Fitting a nanobody to a Cutibacterium YdhG-like protein

A surface that mixes charged and oily side chains poses a chemical problem: a binder must cover the oily parts without leaving buried polar groups unpaired. This site on a YdhG-like domain-containing protein from Cutibacterium is such a surface. The structures and binding effects described here are all computed, and however plausible, none has been measured.

Target sequence: MTLDRTIAHATPLDNADLIDAWLAAIPVDANRQRVSDLLNETLRTHPNLVLVWKWNMPMLTDHGSFIASWSASAKHLALAFEAATLDAFTERIIDEGYTRSKKMWQVRWDQPVPWPLIDDMLGHAIEVKKDCTTFWAR

Starting nanobody (VHH): QVQLQESGGGLVQAGGSLRLSCTTSGFTFSNLSGSWFRQAPGEEREFVGRIGYLIYITRYADSVKGRFTISRDNAKNTFYLQMNSLKTEDTAVYYCAAREVGSRLDYWGQGTQVTVSS

Predicted complex (target, then binder):
Amino acid sequence: MTLDRTIAHATPLDNADLIDAWLAAIPVDANRQRVSDLLNETLRTHPNLVLVWKWNMPMLTDHGSFIASWSASAKHLALAFEAATLDAFTERIIDEGYTRSKKMWQVRWDQPVPWPLIDDMLGHAIEVKKDCTTFWAR
Amino acid sequence: QVQLQESGGGLVQAGGSLRLSCTTSGFTFSNLSGSWFRQAPGEEREFVGRIGYLIYITRYADSVKGRFTISRDNAKNTFYLQMNSLKTEDTAVYYCAAREVGSRLDYWGQGTQVTVSS
Repeated sequence: MTLDRTIAHATPLDNADLIDAWLAAIPVDANRQRVSDLLNETLRTHPNLVLVWKWNMPMLTDHGSFIASWSASAKHLALAFEAATLDAFTERIIDEGYTRSKKMWQVRWDQPVPWPLIDDMLGHAIEVKKDCTTFWAR
Repeated sequence: QVQLQESGGGLVQAGGSLRLSCTTSGFTFSNLSGSWFRQAPGEEREFVGRIGYLIYITRYADSVKGRFTISRDNAKNTFYLQMNSLKTEDTAVYYCAAREVGSRLDYWGQGTQVTVSS
């Protein structure tokens, strides 16, 4: 007896569905898994953060305020934070062997994911924005 | 050919617990998000909760938050619904639905009856 496949209705995609699709588009399995593990650990460790899909990328928010975002390229994972947090951690990013650009810093796929550094930066951004009621700090 | 099969339904007293399983076949399971819905007699089908496939973020209807937990076991191609602190209003046929990455359409199982007695 064959089970009937029933399509009851289209269910709208939510933020998590869109971010799952973004993760699935990362072409190398190990890199995709690494970013998946990072996002899952972030949400486990910081349960008040909300992951939203905005401007074609995943963004972490706290009470509707921007904390961090991720993008991926062929060579690296890029992690965006607001200037206050990037500036506070620039020395540590460089000392631990990573690189920074104007609005983000990068973890090459051939480098380890530095969870303690990422976690400290997340904690800092959450604290400095705890009373912020707008998406951006300004 | 794809299939979803719910199991674990039954009769339980109010305040009790039950775990439903949704076993899938014919999918690449790591590409599926999973959802649970329920339908009581004479009512419209109601969203219960959802879990993603690479991000295991769960979300729930307000009526079940704190009492129900969705999980998945990729090794067994199975989604689970753990239902705790059950109430008579939770009586319904529970359906598992799965969505492949990038799709807007869900594939549905046949449902399993949950009956909560006072």

Numbering runs sequentially along each chain, without an antibody scheme. At the start, the binder's CDR2 loop lies against the target's helices, while CDR3 and some framework residues meet the target's N-terminal stretch. Each variant is made from, and compared with, the working design, meaning the best so far.

1. Is the p.Leu105Tyr variant predicted to improve on the starting design? Result: Yes, an improvement. In CDR3, Leu105 rests against target Ile7 and Ala10, whereas tyrosine meets target Ala8 and His9. Elsewhere, binder Arg59 gains a salt bridge to target Asp17, and binder Val101 and Arg104 lose packing. The benefit may come from the broader ring or from these accompanying adjustments. The swap is kept.

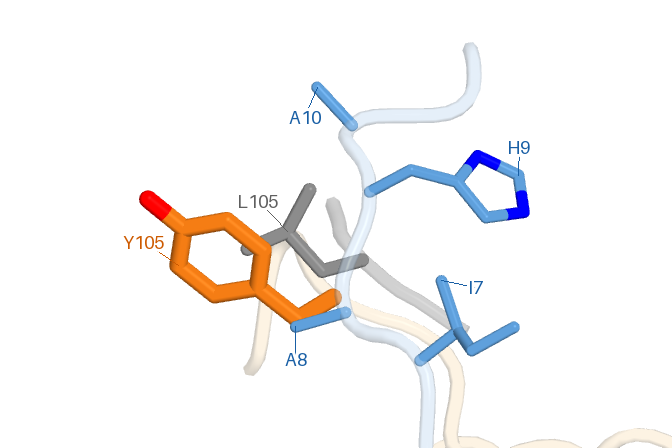
The p.Leu105Tyr swap, with the old side chain gray, the new one orange, and target Ile7, Ala8, His9 and Ala10 blue. Throughout, dashed lines are the polar contacts of just the one model drawn; the description keeps to bonds found in a majority of the models.

2. Say we engineer p.Gly52Asn/p.Ile57Met into CDR2. Gain, loss, or no real change in predicted binding? Result: Gain. Gly52 only grazes target Asp20, while asparagine packs against target Ala16 and Asp20 and hydrogen-bonds to Asp17 and Asp20. Binder residue 57 moves from target Leu43 and Leu51 to Ala16, and binder Ile55 takes over both leucines. Either the new polar contacts or the rearranged packing could be responsible. Both swaps carry forward.

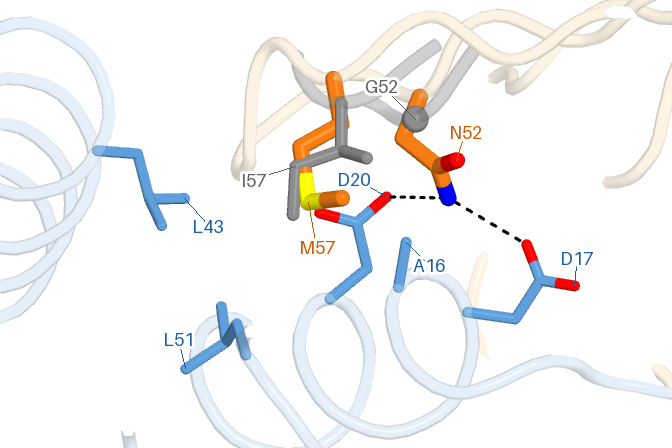
The p.Gly52Asn/p.Ile57Met swaps with target Ala16, Asp17, Asp20, Leu43 and Leu51.

3. Is the p.Asn52Arg variant expected to bind more tightly than the working design? Result: No; predicted binding is weaker. Arginine forms a salt bridge with target Asp20, but the bond to target Asp17 goes, and the backbones of binder Tyr53 and Leu54 release Asp20. The long side chain probably disturbs the loop's hold on that carboxylate, despite its complementary charge. Asn52 stays.

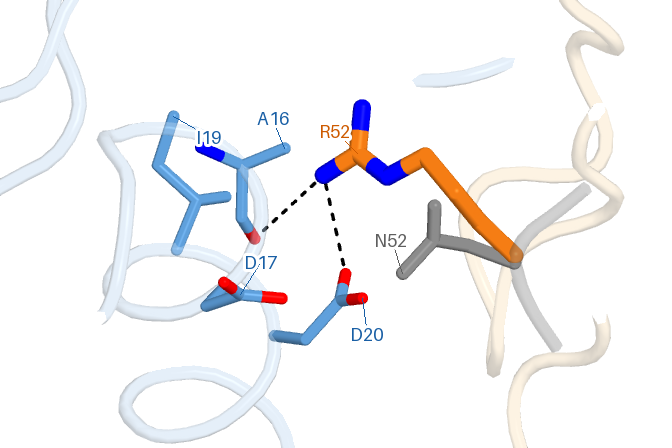
The p.Asn52Arg swap beside target Ala16, Asp17, Ile19 and Asp20.

4. Does p.Tyr53Ala/p.Leu54Phe improve on the working design in the predictions? Result: Yes, an improvement. Ala53 gives up tyrosine's packing on target Asp20 but keeps the backbone bond to it. Phe54 retains leucine's contacts with target Leu23, Ala24 and Arg32 and also lies against Asp20. The ring may fill this patch better, although its effect cannot be separated from that of trimming its neighbour. Both swaps are kept.

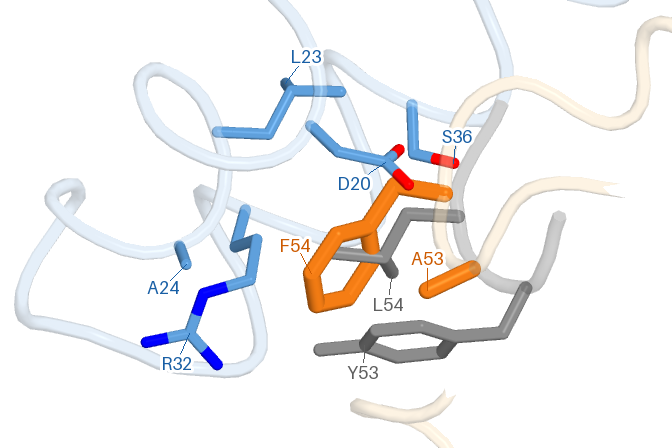
The p.Tyr53Ala/p.Leu54Phe swaps with target Asp20, Leu23, Ala24, Arg32 and Ser36.

5. Suppose the binder takes p.Ala53Ser/p.Arg59Gly. Gain, loss, or no real change in computed binding? Result: A large loss. Ser53 adds a hydrogen bond to target Asp20, while Gly59 has no side chain to replace arginine's packing and salt bridge with target Asp14. Losing that charge pair is the likelier cause, though the swaps are tested together. Neither is kept.

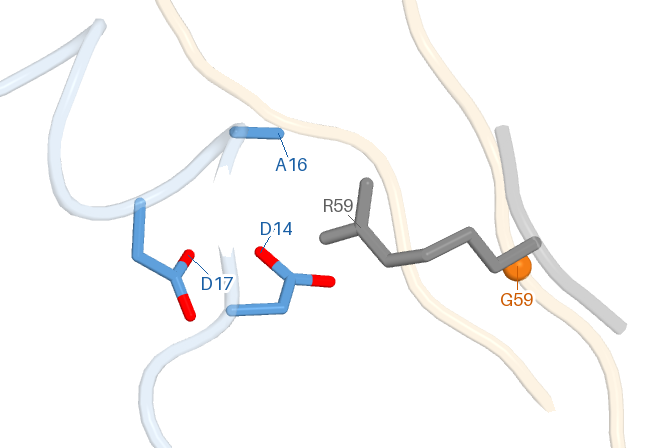
The p.Arg59Gly swap near target Asp14, Ala16 and Asp17.

6. Does p.Tyr56Pro/p.Arg99Tyr tighten modelled binding? Result: No; it is predicted to be far weaker. In the working design, Tyr56 bonds through its backbone to target Asn40, and CDR3's Arg99 engages target Thr11, Leu13 and Asp17. The variant cannot be placed reliably on the target, so its contacts are unknown. Proline might distort CDR2, or a rigid ring might fit poorly at position 99. Both swaps are dropped.

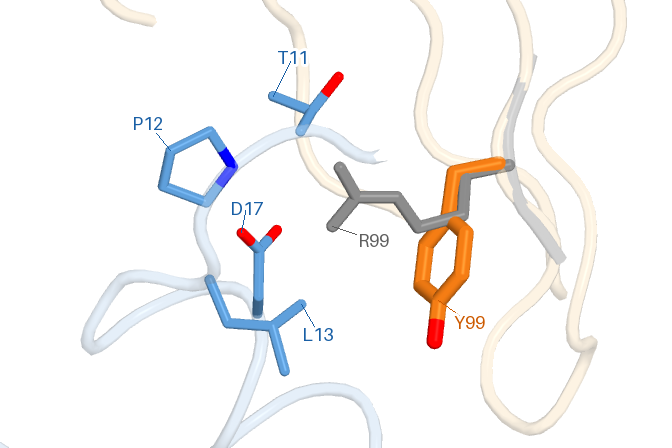
The p.Arg99Tyr swap, laid onto the earlier design's pose, with target Thr11, Pro12, Leu13 and Asp17.

7. Is p.Ala53Lys a predicted improvement? Result: No, a step backward. Like alanine, lysine bonds to target Asp20 only through its backbone, so the added charge earns no salt bridge. Binder Val101 also loses touch with target Ala24. These small differences do not clearly explain the decline. Ala53 stays.

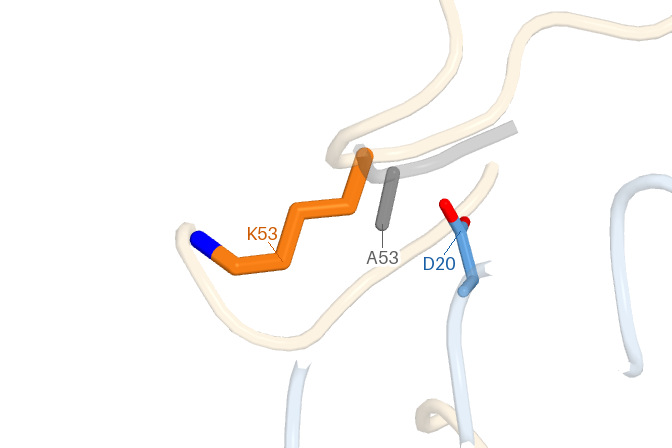
The p.Ala53Lys swap beside target Asp20.

8. Say we introduce p.Arg59Phe. Is the prediction gain, loss, or no real change? Result: A large loss. Phenylalanine settles against target Ala16, abandoning arginine's packing and salt bridge with target Asp14. This single swap isolates binder position 59 and suggests that hydrophobic contact cannot replace a positive charge beside this acidic loop residue. Arg59 stays.

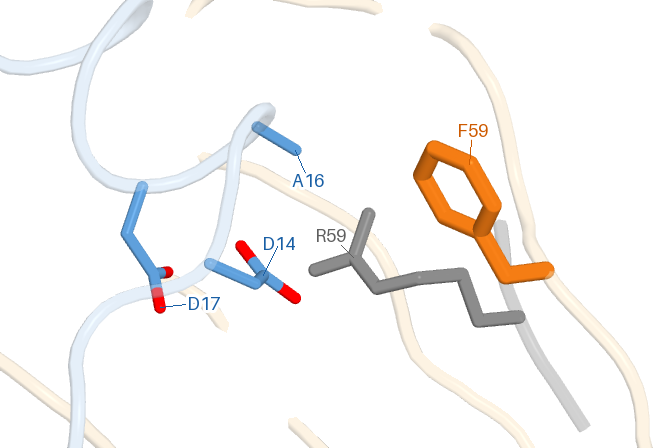
The p.Arg59Phe swap with target Asp14, Ala16 and Asp17.

9. Is the p.Phe54Glu variant predicted to bind more tightly? Result: No; computed binding is far weaker. Phe54 sits among target Asp20, Leu23, Ala24 and Arg32, with backbone bonds to Asp20, Ser36 and Asn40. No dependable bound arrangement emerges for the variant. Glutamate would plausibly both remove hydrophobic packing and bring a repelling charge close to target Asp20. Phe54 stays.

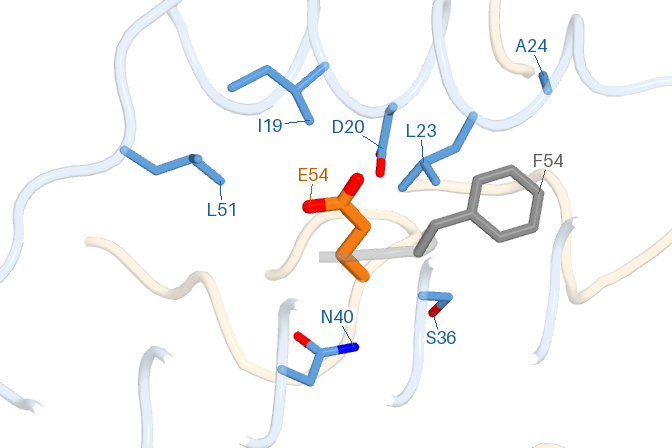
The p.Phe54Glu swap, laid onto the earlier design's pose, near target Asp20, Leu23, Ala24, Ser36 and Asn40.

10. Do the predictions make p.Arg59Thr/p.Arg99His an improvement? Result: No, a step backward. Thr59 makes no lasting contact, and His99 only brushes target Asp17, so both arginines' salt bridges disappear, along with contacts to target Thr11 and Leu13. Binder Arg50 switches from target Asp17 to Asp14. That may partly cover for Arg59 and explain why the setback is milder than with its other replacements. Neither swap is kept.

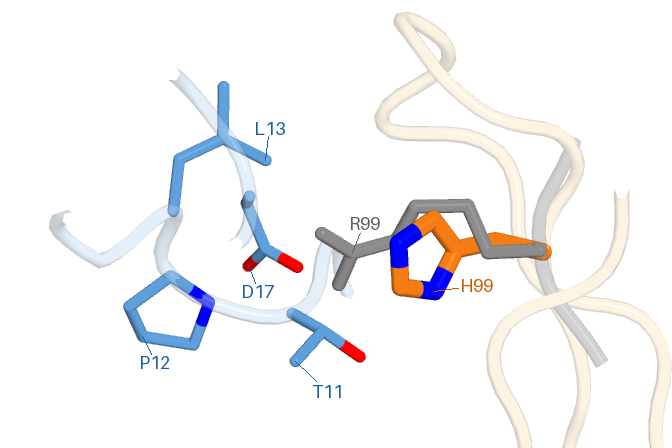
The p.Arg99His swap with target Thr11, Pro12, Leu13 and Asp17.

11. Suppose we make p.Ile55Leu. Gain, loss, or no real change in modelled binding? Result: No real change. Both isomers nestle against target Ile19, Leu23, Leu39 and Leu51 and keep the backbone bond to Asp20; leucine also reaches target Ala16. This oily patch seems to accept either branching pattern. The working design retains Ile55.

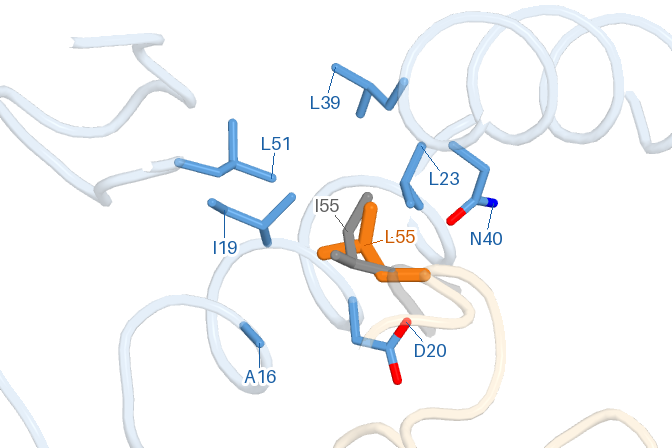
The p.Ile55Leu swap among target Ala16, Ile19, Leu23, Leu39 and Leu51.

12. Is the p.Arg99Gln variant expected to bind more tightly? Result: Yes, it is predicted to bind more tightly. Arginine's hydrogen bonds to target Thr11, packing on Leu13 and salt bridge with Asp17 give way to a hydrogen bond and packing with target His9. Binder Met57 and Asp106 also lose contacts, so the contacts alone do not explain the gain. A shorter, neutral side chain may be easier to accommodate while binder Arg50 still pairs with target Asp17. The swap carries forward.

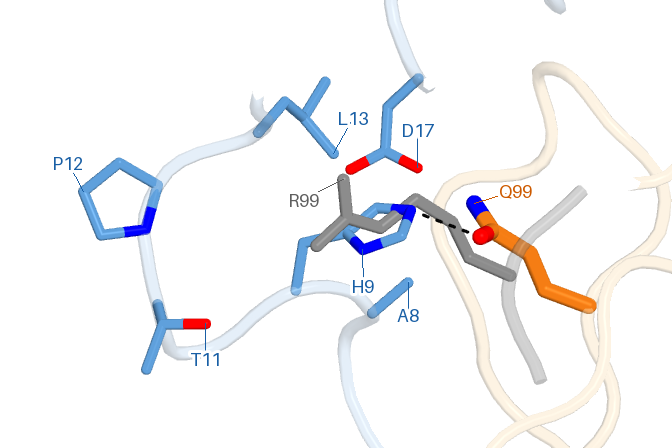
The p.Arg99Gln swap near target His9, Thr11, Leu13 and Asp17.

13. Is p.Asn52Lys/p.Ile55His predicted to improve on the working design? Result: No, a large step backward. Lys52 replaces a hydrogen bond to target Asp17 with a salt bridge. His55 touches target Ile19 and Leu23 but gives up Leu39 and Leu43. Meanwhile, binder Tyr56 loses its backbone bond to target Asn40, and binder Arg59 its bridge to target Asp17. A polar ring in an oily patch, a competing positive charge, or both could be at fault. Neither swap is kept.

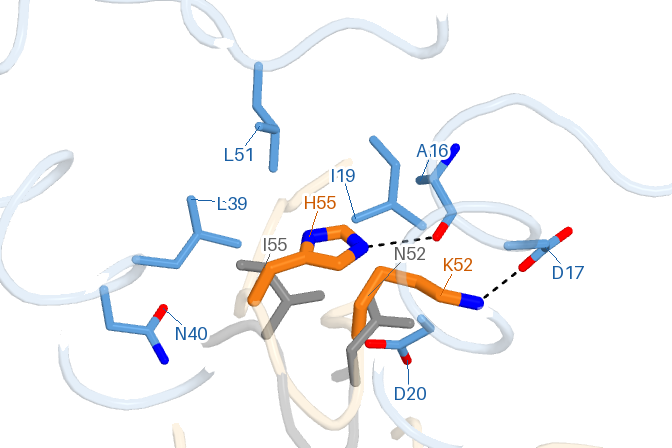
The p.Asn52Lys/p.Ile55His swaps with target Ala16, Asp17, Ile19, Asp20, Leu39 and Leu51.

14. Say we engineer p.Tyr105Arg into CDR3. Gain, loss, or no real change in predicted binding? Result: No real change. Tyr105 by now lies against target Arg5 and Ile7, whereas arginine finds no stable partner. The binder shifts, and its Gln99 leaves target His9. These contacts appear dispensable in this setting. Tyr105 stays.

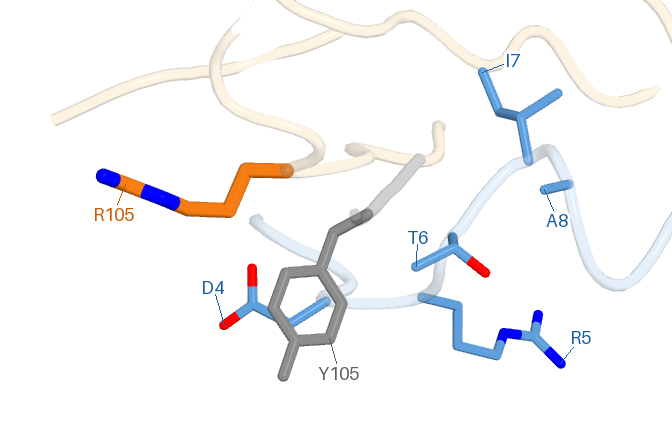
The p.Tyr105Arg swap beside target Asp4, Arg5, Thr6, Ile7 and Ala8.

15. Does p.Tyr56Arg/p.Tyr105Leu tighten computed binding? Result: No, the prediction is essentially unchanged. Arg56 preserves the backbone bond and packing with target Asn40 and adds a salt bridge to Asp37. Leu105 touches target Thr6 instead of Arg5 and Ile7, and binder Phe54 loses its bond to target Ser36. The effects may cancel, or each may be small. Neither swap is adopted.

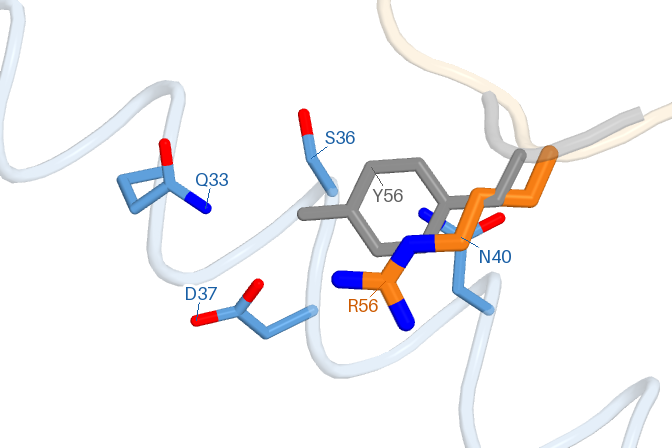
The p.Tyr56Arg swap with target Gln33, Ser36, Asp37 and Asn40.

16. Is p.Asn52Gly a predicted improvement? Result: No, roughly equal. Glycine surrenders the hydrogen bond to target Asp17 and packing on Ala16, and scarcely reaches Asp20. Binder Met57 regains target Leu43, while binder Gln99 loses target His9. Asparagine thus seems to add little here, which hints that Met57 mattered in variant 2, although the surrounding residues have since changed. Asn52 stays.

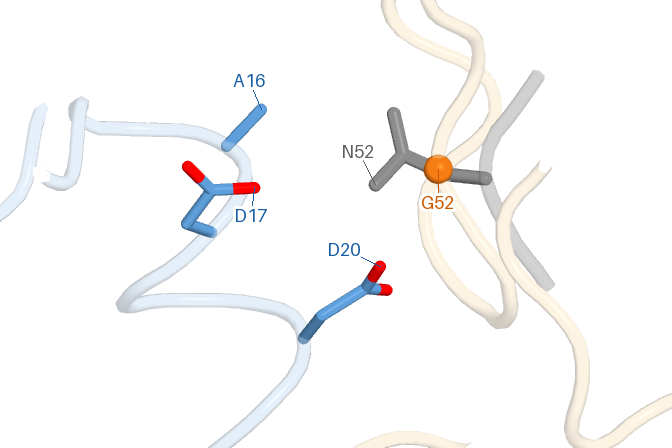
The p.Asn52Gly swap near target Ala16, Asp17 and Asp20.

17. Suppose CDR3 takes p.Val101Tyr/p.Arg104Tyr. Gain, loss, or no real change in expected binding? Result: A large loss. Tyr101 keeps valine's contacts with target Ala21 and Ala24 but loses Asp20. Tyr104 disengages, forfeiting the backbone-to-backbone bond with target Ala8. The binder shifts, and its Gln99 parts from target His9. One or both rings may unseat CDR3. Both swaps are dropped.

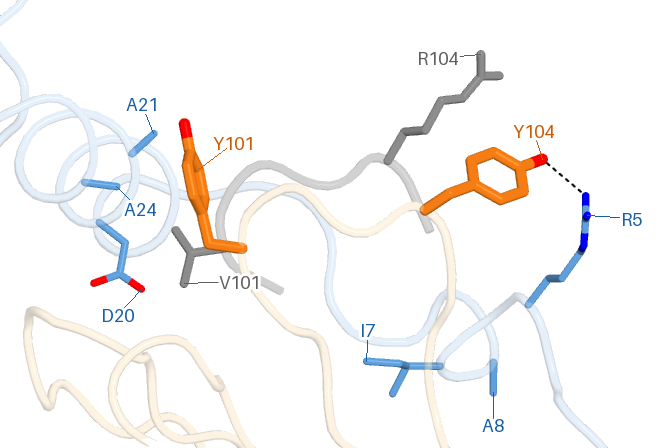
The p.Val101Tyr/p.Arg104Tyr swaps with target Arg5, Ile7, Ala8, Asp20, Ala21 and Ala24.

The best design overall is variant 12, which differs from the start by p.Gly52Asn/p.Tyr53Ala/p.Leu54Phe/p.Ile57Met/p.Arg99Gln/p.Leu105Tyr. It is predicted to be far better than the starting nanobody, and its interface is modelled with confidence.

Final sequence: QVQLQESGGGLVQAGGSLRLSCTTSGFTFSNLSGSWFRQAPGEEREFVGRINAFIYMTRYADSVKGRFTISRDNAKNTFYLQMNSLKTEDTAVYYCAAQEVGSRYDYWGQGTQVTVSS

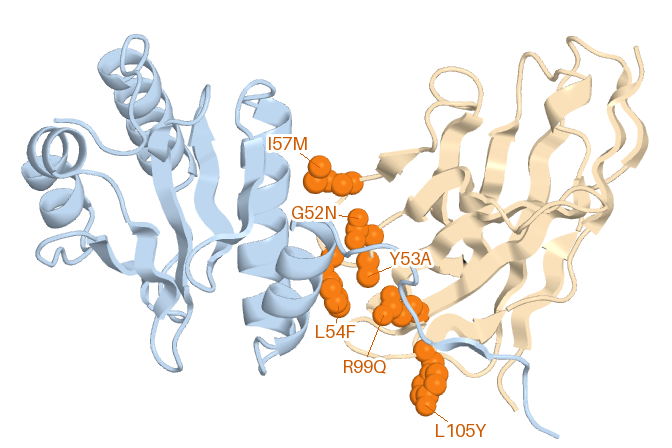
The whole final complex, with the target pale blue, the binder pale orange, and side chains that differ from the start as orange spheres.

For this target, the predictions favor a CDR2 whose backbone at positions 53 to 56 hydrogen-bonds to target Asp20, Ser36 and Asn40. Its preferred side chains are a small one at 53, a large hydrophobic one at 54, and isoleucine or leucine at 55 against the target's leucine-rich patch. Arginine at 59, facing target Asp14 and Asp17, is strongly favored. Position 52 accepts asparagine or glycine, and methionine at 57 may help, though it is never tested alone.

In CDR3, the predictions prefer glutamine to arginine at 99, while position 105 appears tolerant in the later designs. They favor keeping binder Val101 and Arg104, in an arrangement where the backbones of binder residues 104, 106 and 108 pair with target Ala8, Thr6 and Asp4.

The predictions argue against long, positive side chains at binder positions 52 and 53, an acid at 54, and removing Arg59. Histidine at 55, proline at 56, and tyrosines at 99, 101 and 104 are suspect, but only on the evidence of paired swaps. Although the site is rich in aspartates, an added salt bridge is not enough to improve predicted binding, and preserving the backbone hydrogen bonds appears to matter more.